User: My target is Rsph17029_0461, a UPF0102 protein from Cereibacter sphaeroides. What is the site like where my 72-residue minibinder sits?

Target: MSGEVSYYAGQTAEEAVARIYDRSGRPVAARRWRGVSGEIDLIAREGAEVIFIEVKKSKSHAAAAARLSRRQMDRIYGAASEFLAGEPRGQLTASRFDVALVDALGRVEIIENAFAA

Starting binder: SERRRELEEMLRNFREWKRIREKGHEITLRAYREAGLGPSSPPVRRERRQYEEAIRFLERAIRLLEEELRAL

Backbone model:
Amino acid sequence: MSGEVSYYAGQTAEEAVARIYDRSGRPVAARRWRGVSGEIDLIAREGAEVIFIEVKKSKSHAAAAARLSRRQMDRIYGAASEFLAGEPRGQLTASRFDVALVDALGRVEIIENAFAA
Amino acid sequence: SERRRELEEMLRNFREWKRIREKGHEITLRAYREAGLGPSSPPVRRERRQYEEAIRFLERAIRLLEEELRAL
């Protein structure tokens, strides 16, 4: 196994996703943000909008998607509300939830606004 | 079995997620229409694109789970 392959295989899915958001004008504001209700993998901003990002990794994008659960969604919503309480406009802050799917090769598929309001 | 129950729970969750996204789409489009925004306006075009992408992803995940359940 070459060191180059080992090095790239060692990067986390969250790091790969964060880089994509940063490079697309949506700077990452927080990583692994922990509230009482749960943890948010990444939080990014696009203008005044706050983007809550759930990162799922598996052998394929479809398999990664299948790892989401209602319990995870409830925890994510709770943690997001806690984060928004600290924002200048509080719960009135524009926000959305994105899902970032990462396959075994590190390829990222982003589903913007995957959760309804 | 435990695997069957887990897959059934996941399938139920994704179907509920899809239903919620579909309802949110209808509510959002109604709100835009009431605000006078036509189908070519940027907010409406963005919602339609995001909706189509989200539904496509959910439908693929549901089909994968259904196939996995059939293989048990």

Expert: The site combines an alanine-rich helical stretch, strands bearing nonpolar side chains and a glutamate, and neighboring loops. Two binder helices lie against it. None of these binders has been made or assayed, so structures and outcomes alike are predictions.

User: What does Q50N do in the binder's helix 2?

Expert: Q50 rests against the target's E112 and N113 and hydrogen-bonds to both. With asparagine, predicted binding is weaker, and the binder cannot be placed reliably. The amide remains, but a side chain one carbon shorter may not reach the same partners.

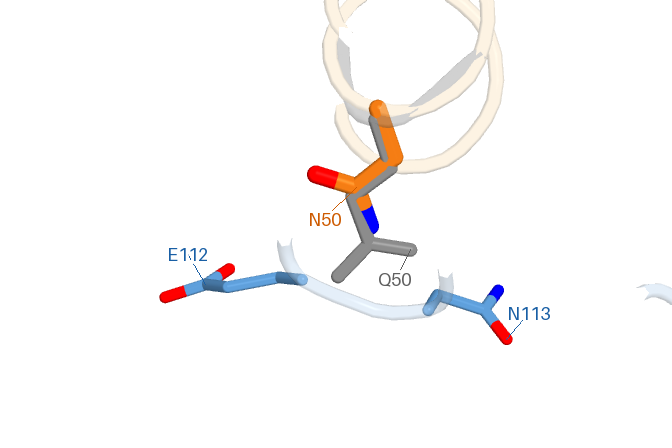
Q50N is overlaid on the earlier pose near target E112 and N113, with the old side chain gray, the new one orange and target residues blue. Only one of the repeated predictions is pictured each time, with dashes for its possible hydrogen bonds; the text follows the consensus of the predictions, so the two can differ.

User: And M10L, in helix 1?

Expert: M10 lies against the target's A66. Predicted binding is weaker than for the starting design. The variant's position is uncertain, so there are no dependable contacts to explain why.

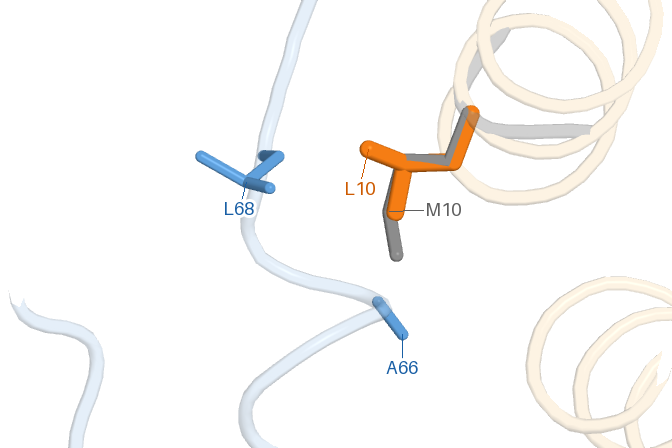
M10L is superimposed on the earlier pose beside target A66 and L68.

User: What about E53Y in helix 2?

Expert: E53 only grazes the target's I111. This change makes predicted binding much stronger and is carried forward. Y53 hydrogen-bonds to target E109, and the binder shifts. Its N13 gains a hydrogen bond to the backbone of target A66, while its E16 and W17 settle against target R70 and A65, respectively. Binder W17 leaves target F115, and binder R49 loses its salt bridge to target E112. Replacing a negative charge near E109 with a hydrogen-bond donor probably helps, as may the new seating.

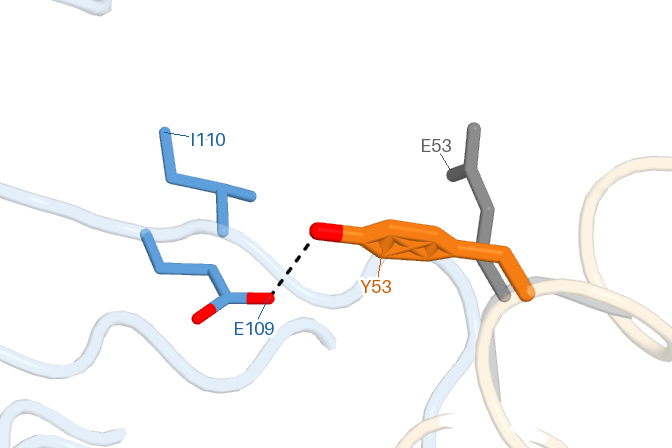
E53Y is shown with target E109 and I110.

User: With Y53 in place, how does Q50V fare?

Expert: Q50 still hydrogen-bonds to target E112 and N113. Predicted binding is far weaker with valine. V50 touches E112 but makes neither bond, and binder N13 and R46 lose their links to target A66 and E49. Taken with Q50N, this suggests that the position needs both reach and a polar tip.

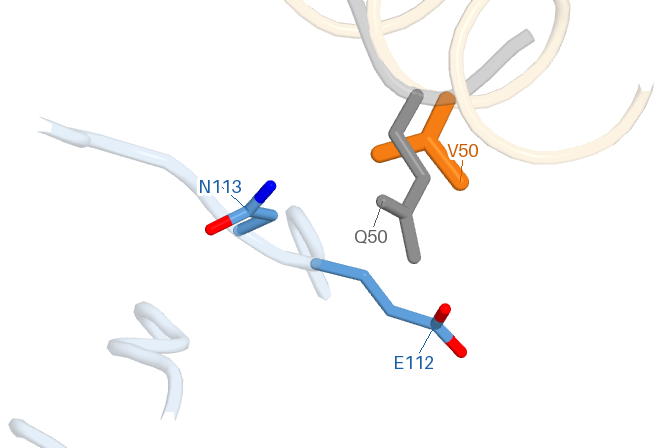
Q50V appears beside target E112 and N113.

User: The next step is F57Q, also in helix 2.

Expert: F57 nestles among the target's H61, A65, L101, E109 and I111. The change leaves predicted binding much weaker, with no trustworthy placement. A flexible, polar glutamine is probably a poor substitute for a broad ring covering this largely nonpolar patch.

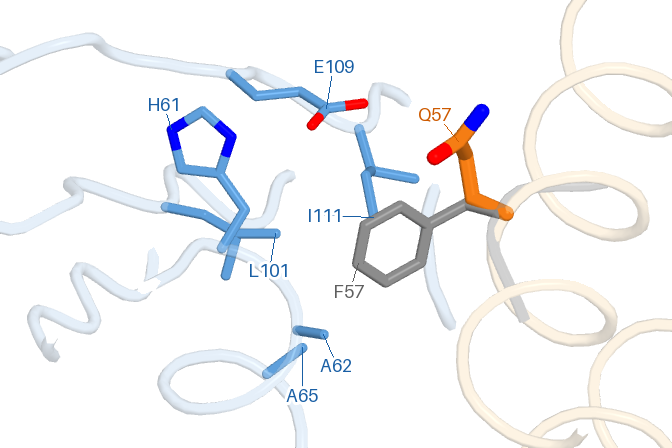
F57Q is overlaid on the earlier pose among target H61, A62, A65, L101, E109 and I111.

User: What happens with R46T?

Expert: R46, in helix 2, forms a salt bridge with target E49 but also sits near the positive target R96. Predicted binding is about the same. T46 has no lasting contact, while binder F14 picks up target A62. Losing an attraction and a repulsion together may even out. The best design so far keeps R46.

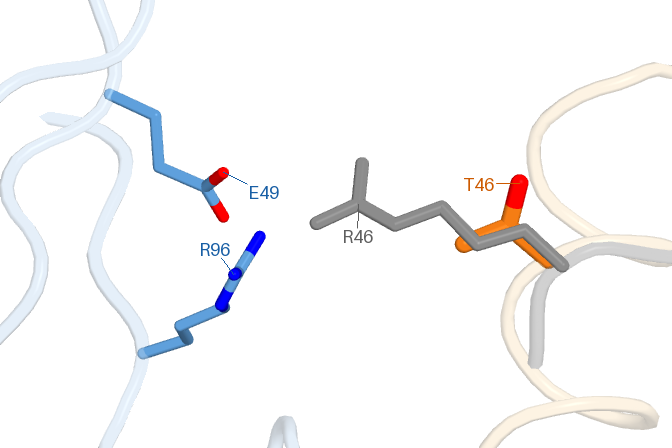
R46T is shown with target E49 and R96.

User: And next door, E47Y?

Expert: E47 hydrogen-bonds to the target's N113. Tyrosine here gives much weaker predicted binding. No clear arrangement of the complex emerges, but the bulky ring may be unable to reproduce the glutamate's bond in the space available.

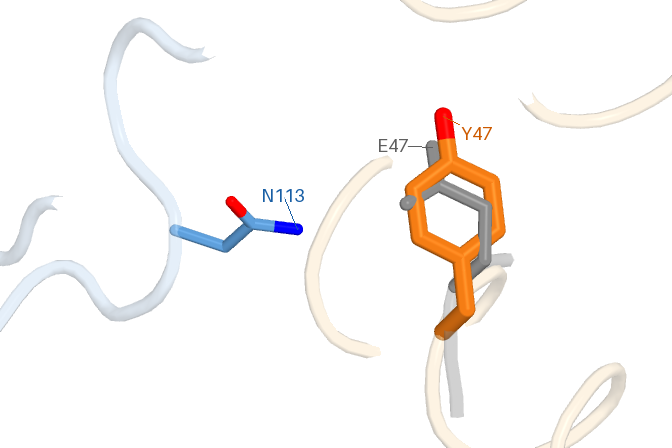
E47Y is superimposed on the earlier pose next to target N113.

User: Back in helix 1, what does R21N do?

Expert: R21 donates a hydrogen bond to the backbone of target N113. Predicted binding becomes far weaker, and the binder's placement is unresolved. Asparagine may be unable to stand in for arginine's long reach and broad, charged tip.

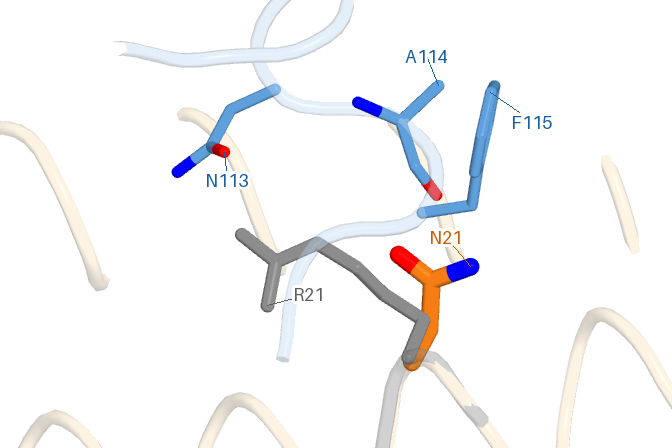
R21N is overlaid on the earlier pose by target N113, A114 and F115.

User: How about Y53M?

Expert: Y53 hydrogen-bonds to target E109. With methionine, predicted binding is much weaker. M53 merely brushes target E109 and I111, and the binder moves. Its W17 regains target F115 and its R60 pairs with E109, but its N13 loses target A66 and S69, and its E16 no longer lies snugly against target R70. Methionine is uncharged too, so tyrosine's ring and hydroxyl seem to offer more than removal of the original charge.

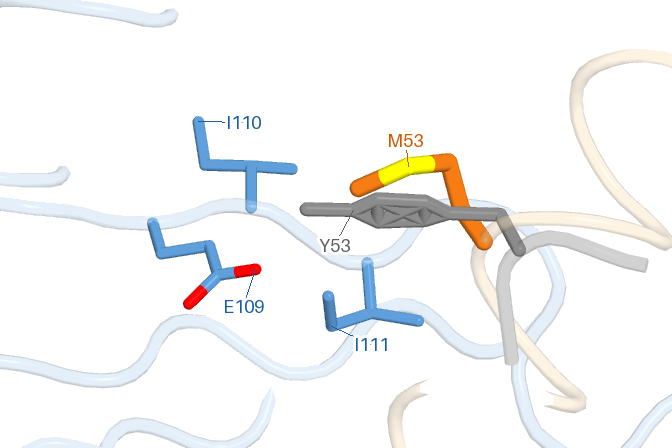
Y53M appears with target E109, I110 and I111.

User: What does R21K give?

Expert: The contact at issue is again R21's bond to the target's N113 backbone. Predicted binding is much weaker, and no reliable complex is obtained. Lysine keeps the positive charge, so charge alone appears insufficient. Arginine's flat guanidinium group, with its several donors, may be what suits this loop.

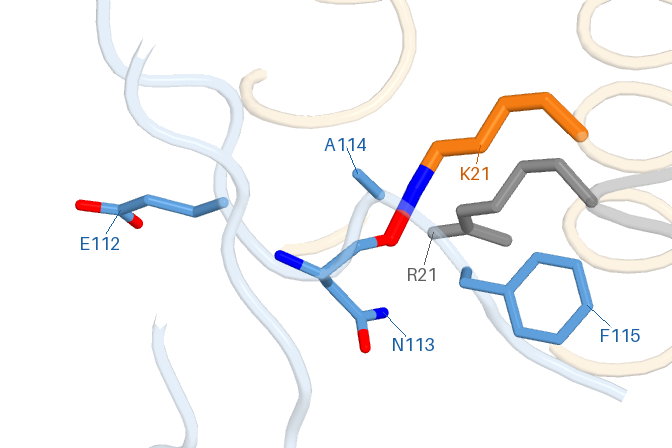
R21K is shown near target E112, N113, A114 and F115.

User: And L64E, in helix 2?

Expert: L64 touches target A62 in the starting design but has no consistent partner in the best design so far. Predicted binding is stronger with glutamate, so E64 is kept alongside Y53. It has no consistent partner either, so contacts do not explain the gain. A charged side chain may simply suit an exposed position better.

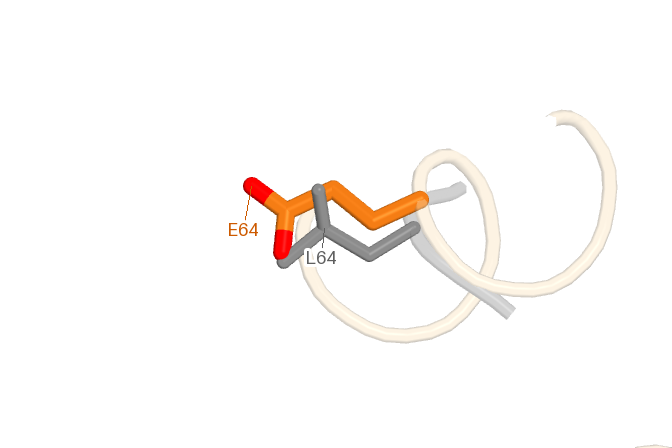
L64E is shown with no target residue near enough to draw.

User: On that background, what does I20H do?

Expert: I20, in helix 1, leans on the target's R70. Predicted binding is essentially unchanged. H20 keeps that contact and also touches and hydrogen-bonds to target Y77, but binder E16 loses its salt bridge to R70. The gain and loss plausibly cancel, and I20 stays.

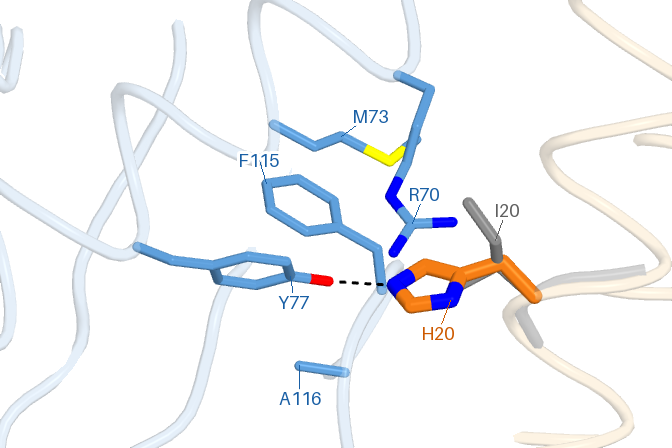
I20H appears among target R70, M73, Y77, F115 and A116.

User: The next step is W17I.

Expert: From helix 1, W17 contacts target A65, L68, M73, V99, I111 and A114, and hydrogen-bonds to the A114 backbone. Isoleucine makes predicted binding far weaker and leaves the binder's position in doubt. It probably cannot fill the same hollow, and it lacks the ring NH that donates the bond.

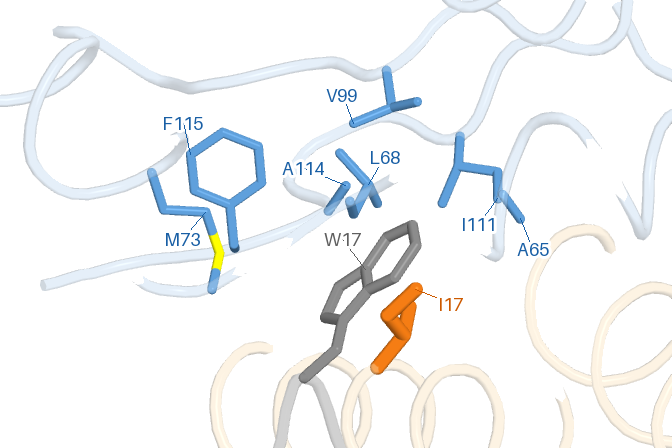
W17I is shown amid target A65, L68, M73, V99, I111, A114 and F115.

User: What about R21P?

Expert: R21 still bonds to the backbone of target N113. Much weaker predicted binding follows, without a dependable structure. Proline cannot donate that hydrogen bond, and it may also distort helix 1 a turn away from the binder's W17.

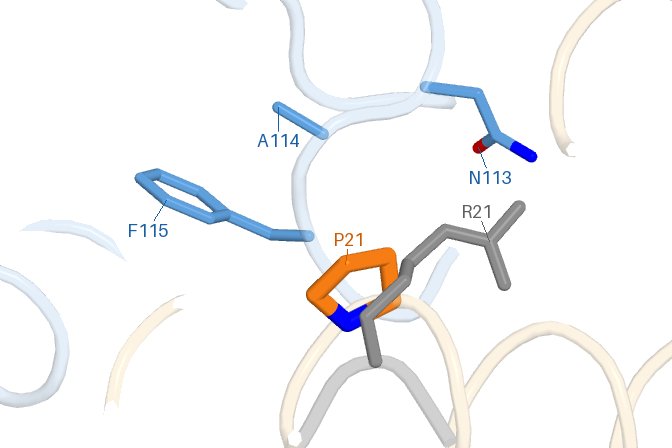
R21P appears beside target N113, A114 and F115.

User: How does N13M fare?

Expert: N13, in helix 1, hydrogen-bonds to the target's A66 backbone and touches its S69. Predicted binding comes out much weaker. M13 rests on A66 without the bond, and binder W17 loses target M73. The small amide likely helps hold this helix in place in a way that nonpolar contact cannot.

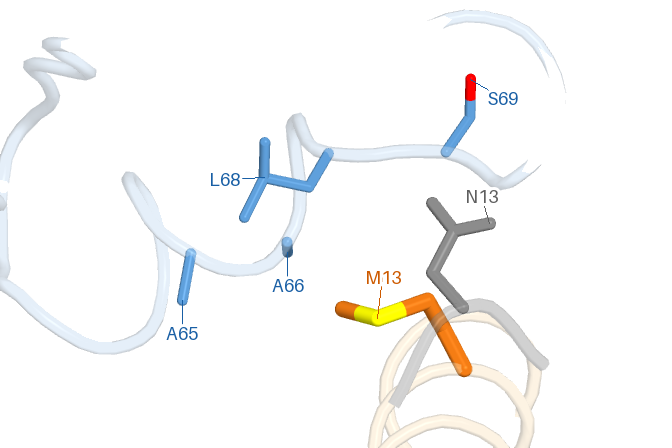
N13M is shown with target A65, A66, L68 and S69.

User: And M10D?

Expert: M10 sits against target A66. Predicted binding holds about level, and methionine is retained. D10 touches the same alanine, so the position does not seem to require a hydrophobic side chain. The contacts do not say why aspartate is tolerated when leucine, tried on the starting design, is not.

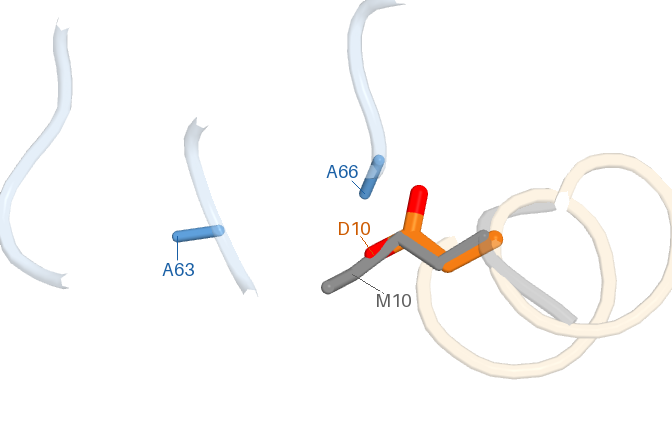
M10D appears next to target A63 and A66.

User: What happens with R21Q?

Expert: Arginine's partner here is the backbone of target N113. With glutamine, predicted binding is far weaker. Q21 actually bonds to the backbones of both target N113 and A114, but binder N13 loses its bond to target A66, and binder W17 and Q50 lose close packing with target M73 and N113, respectively. The shorter side chain may make its bonds at the expense of the fit elsewhere. All four replacements point toward a need for arginine's particular length and tip.

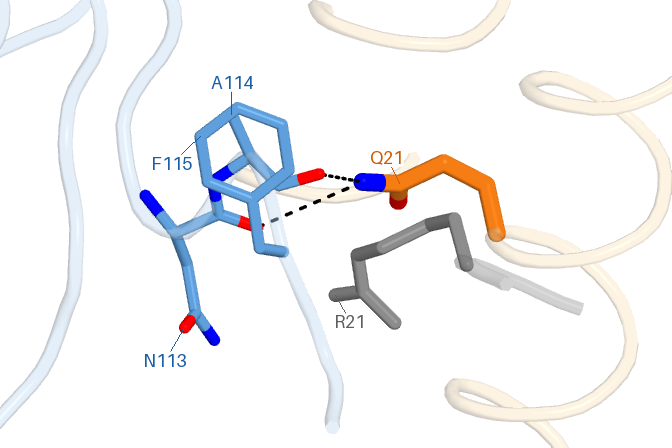
R21Q is shown by target N113, A114 and F115.

User: What does F14L do?

Expert: F14, in helix 1, covers the target's A65 and A66. Predicted binding is stronger, and L14 joins the best design so far. Leucine keeps both contacts, while binder M10, N13 and A61 newly meet target A63, L68 and A62, respectively. Alanines offer a shallow surface, so a smaller nonpolar side chain probably lets both helices settle closer.

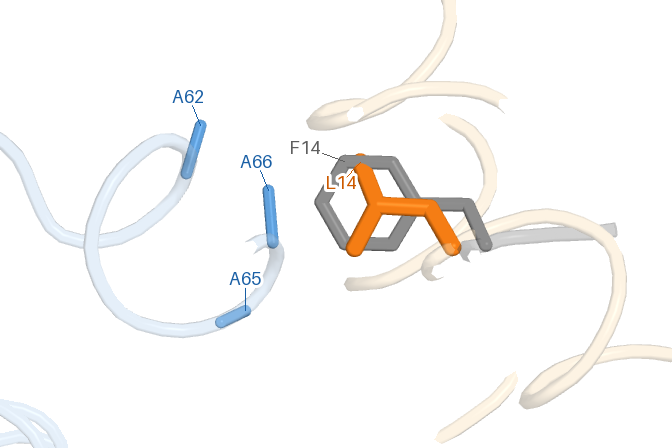
F14L appears with target A62, A65 and A66.

User: And I27R, further along helix 1?

Expert: I27 makes only glancing contact with target A117. There is little difference in predicted binding. R27 finds no stable partner, which suggests that the position lies at the fringe of the interface. I27 stays.

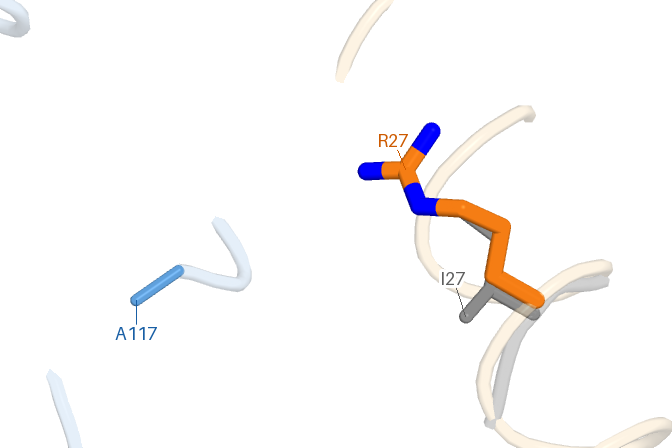
I27R is shown near target A117.

User: Which design comes out best overall?

Expert: It is F14L/E53Y/L64E, whose predicted binding is much stronger than the starting design's and whose interface is modelled with confidence.

Its sequence: SERRRELEEMLRNLREWKRIREKGHEITLRAYREAGLGPSSPPVRRERRQYEYAIRFLERAIRELEEELRAL

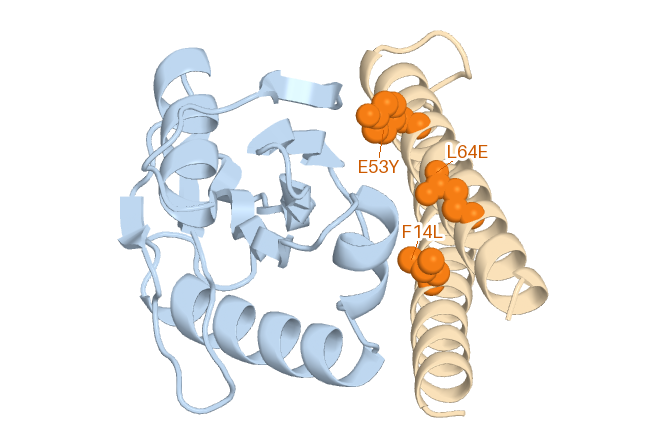
The whole final complex shows the target in pale blue and the binder in pale orange, with the F14L/E53Y/L64E side chains as orange spheres.

User: So what does this target want from a binder?

Expert: The predictions favor a core of two large aromatics, binder W17 and F57, covering the nonpolar surface around target A65 and I111. Beside them, leucine suits position 14 better than phenylalanine, apparently because it fits more closely against the target's alanines. At 53 they favor tyrosine, whose hydroxyl reaches target E109.

Around that core, they favor polar side chains of specific length and shape: binder N13 for the backbone of target A66, R21 for the backbone of target N113, E47 for that same asparagine, and Q50 for target E112 and N113. Glutamate is preferred over leucine at binder position 64, though it has no steady contact. Positions 20, 27 and 46 each tolerate the one change tried, while position 10 gives mixed results.

The predictions argue against replacing the core aromatics with smaller or polar residues, and against trading the hydrogen-bonding side chains for nonpolar ones. Even conservative changes such as Q50N and R21K give weaker predicted binding, and an added hydrogen bond seems to offer nothing when contacts elsewhere are lost with it.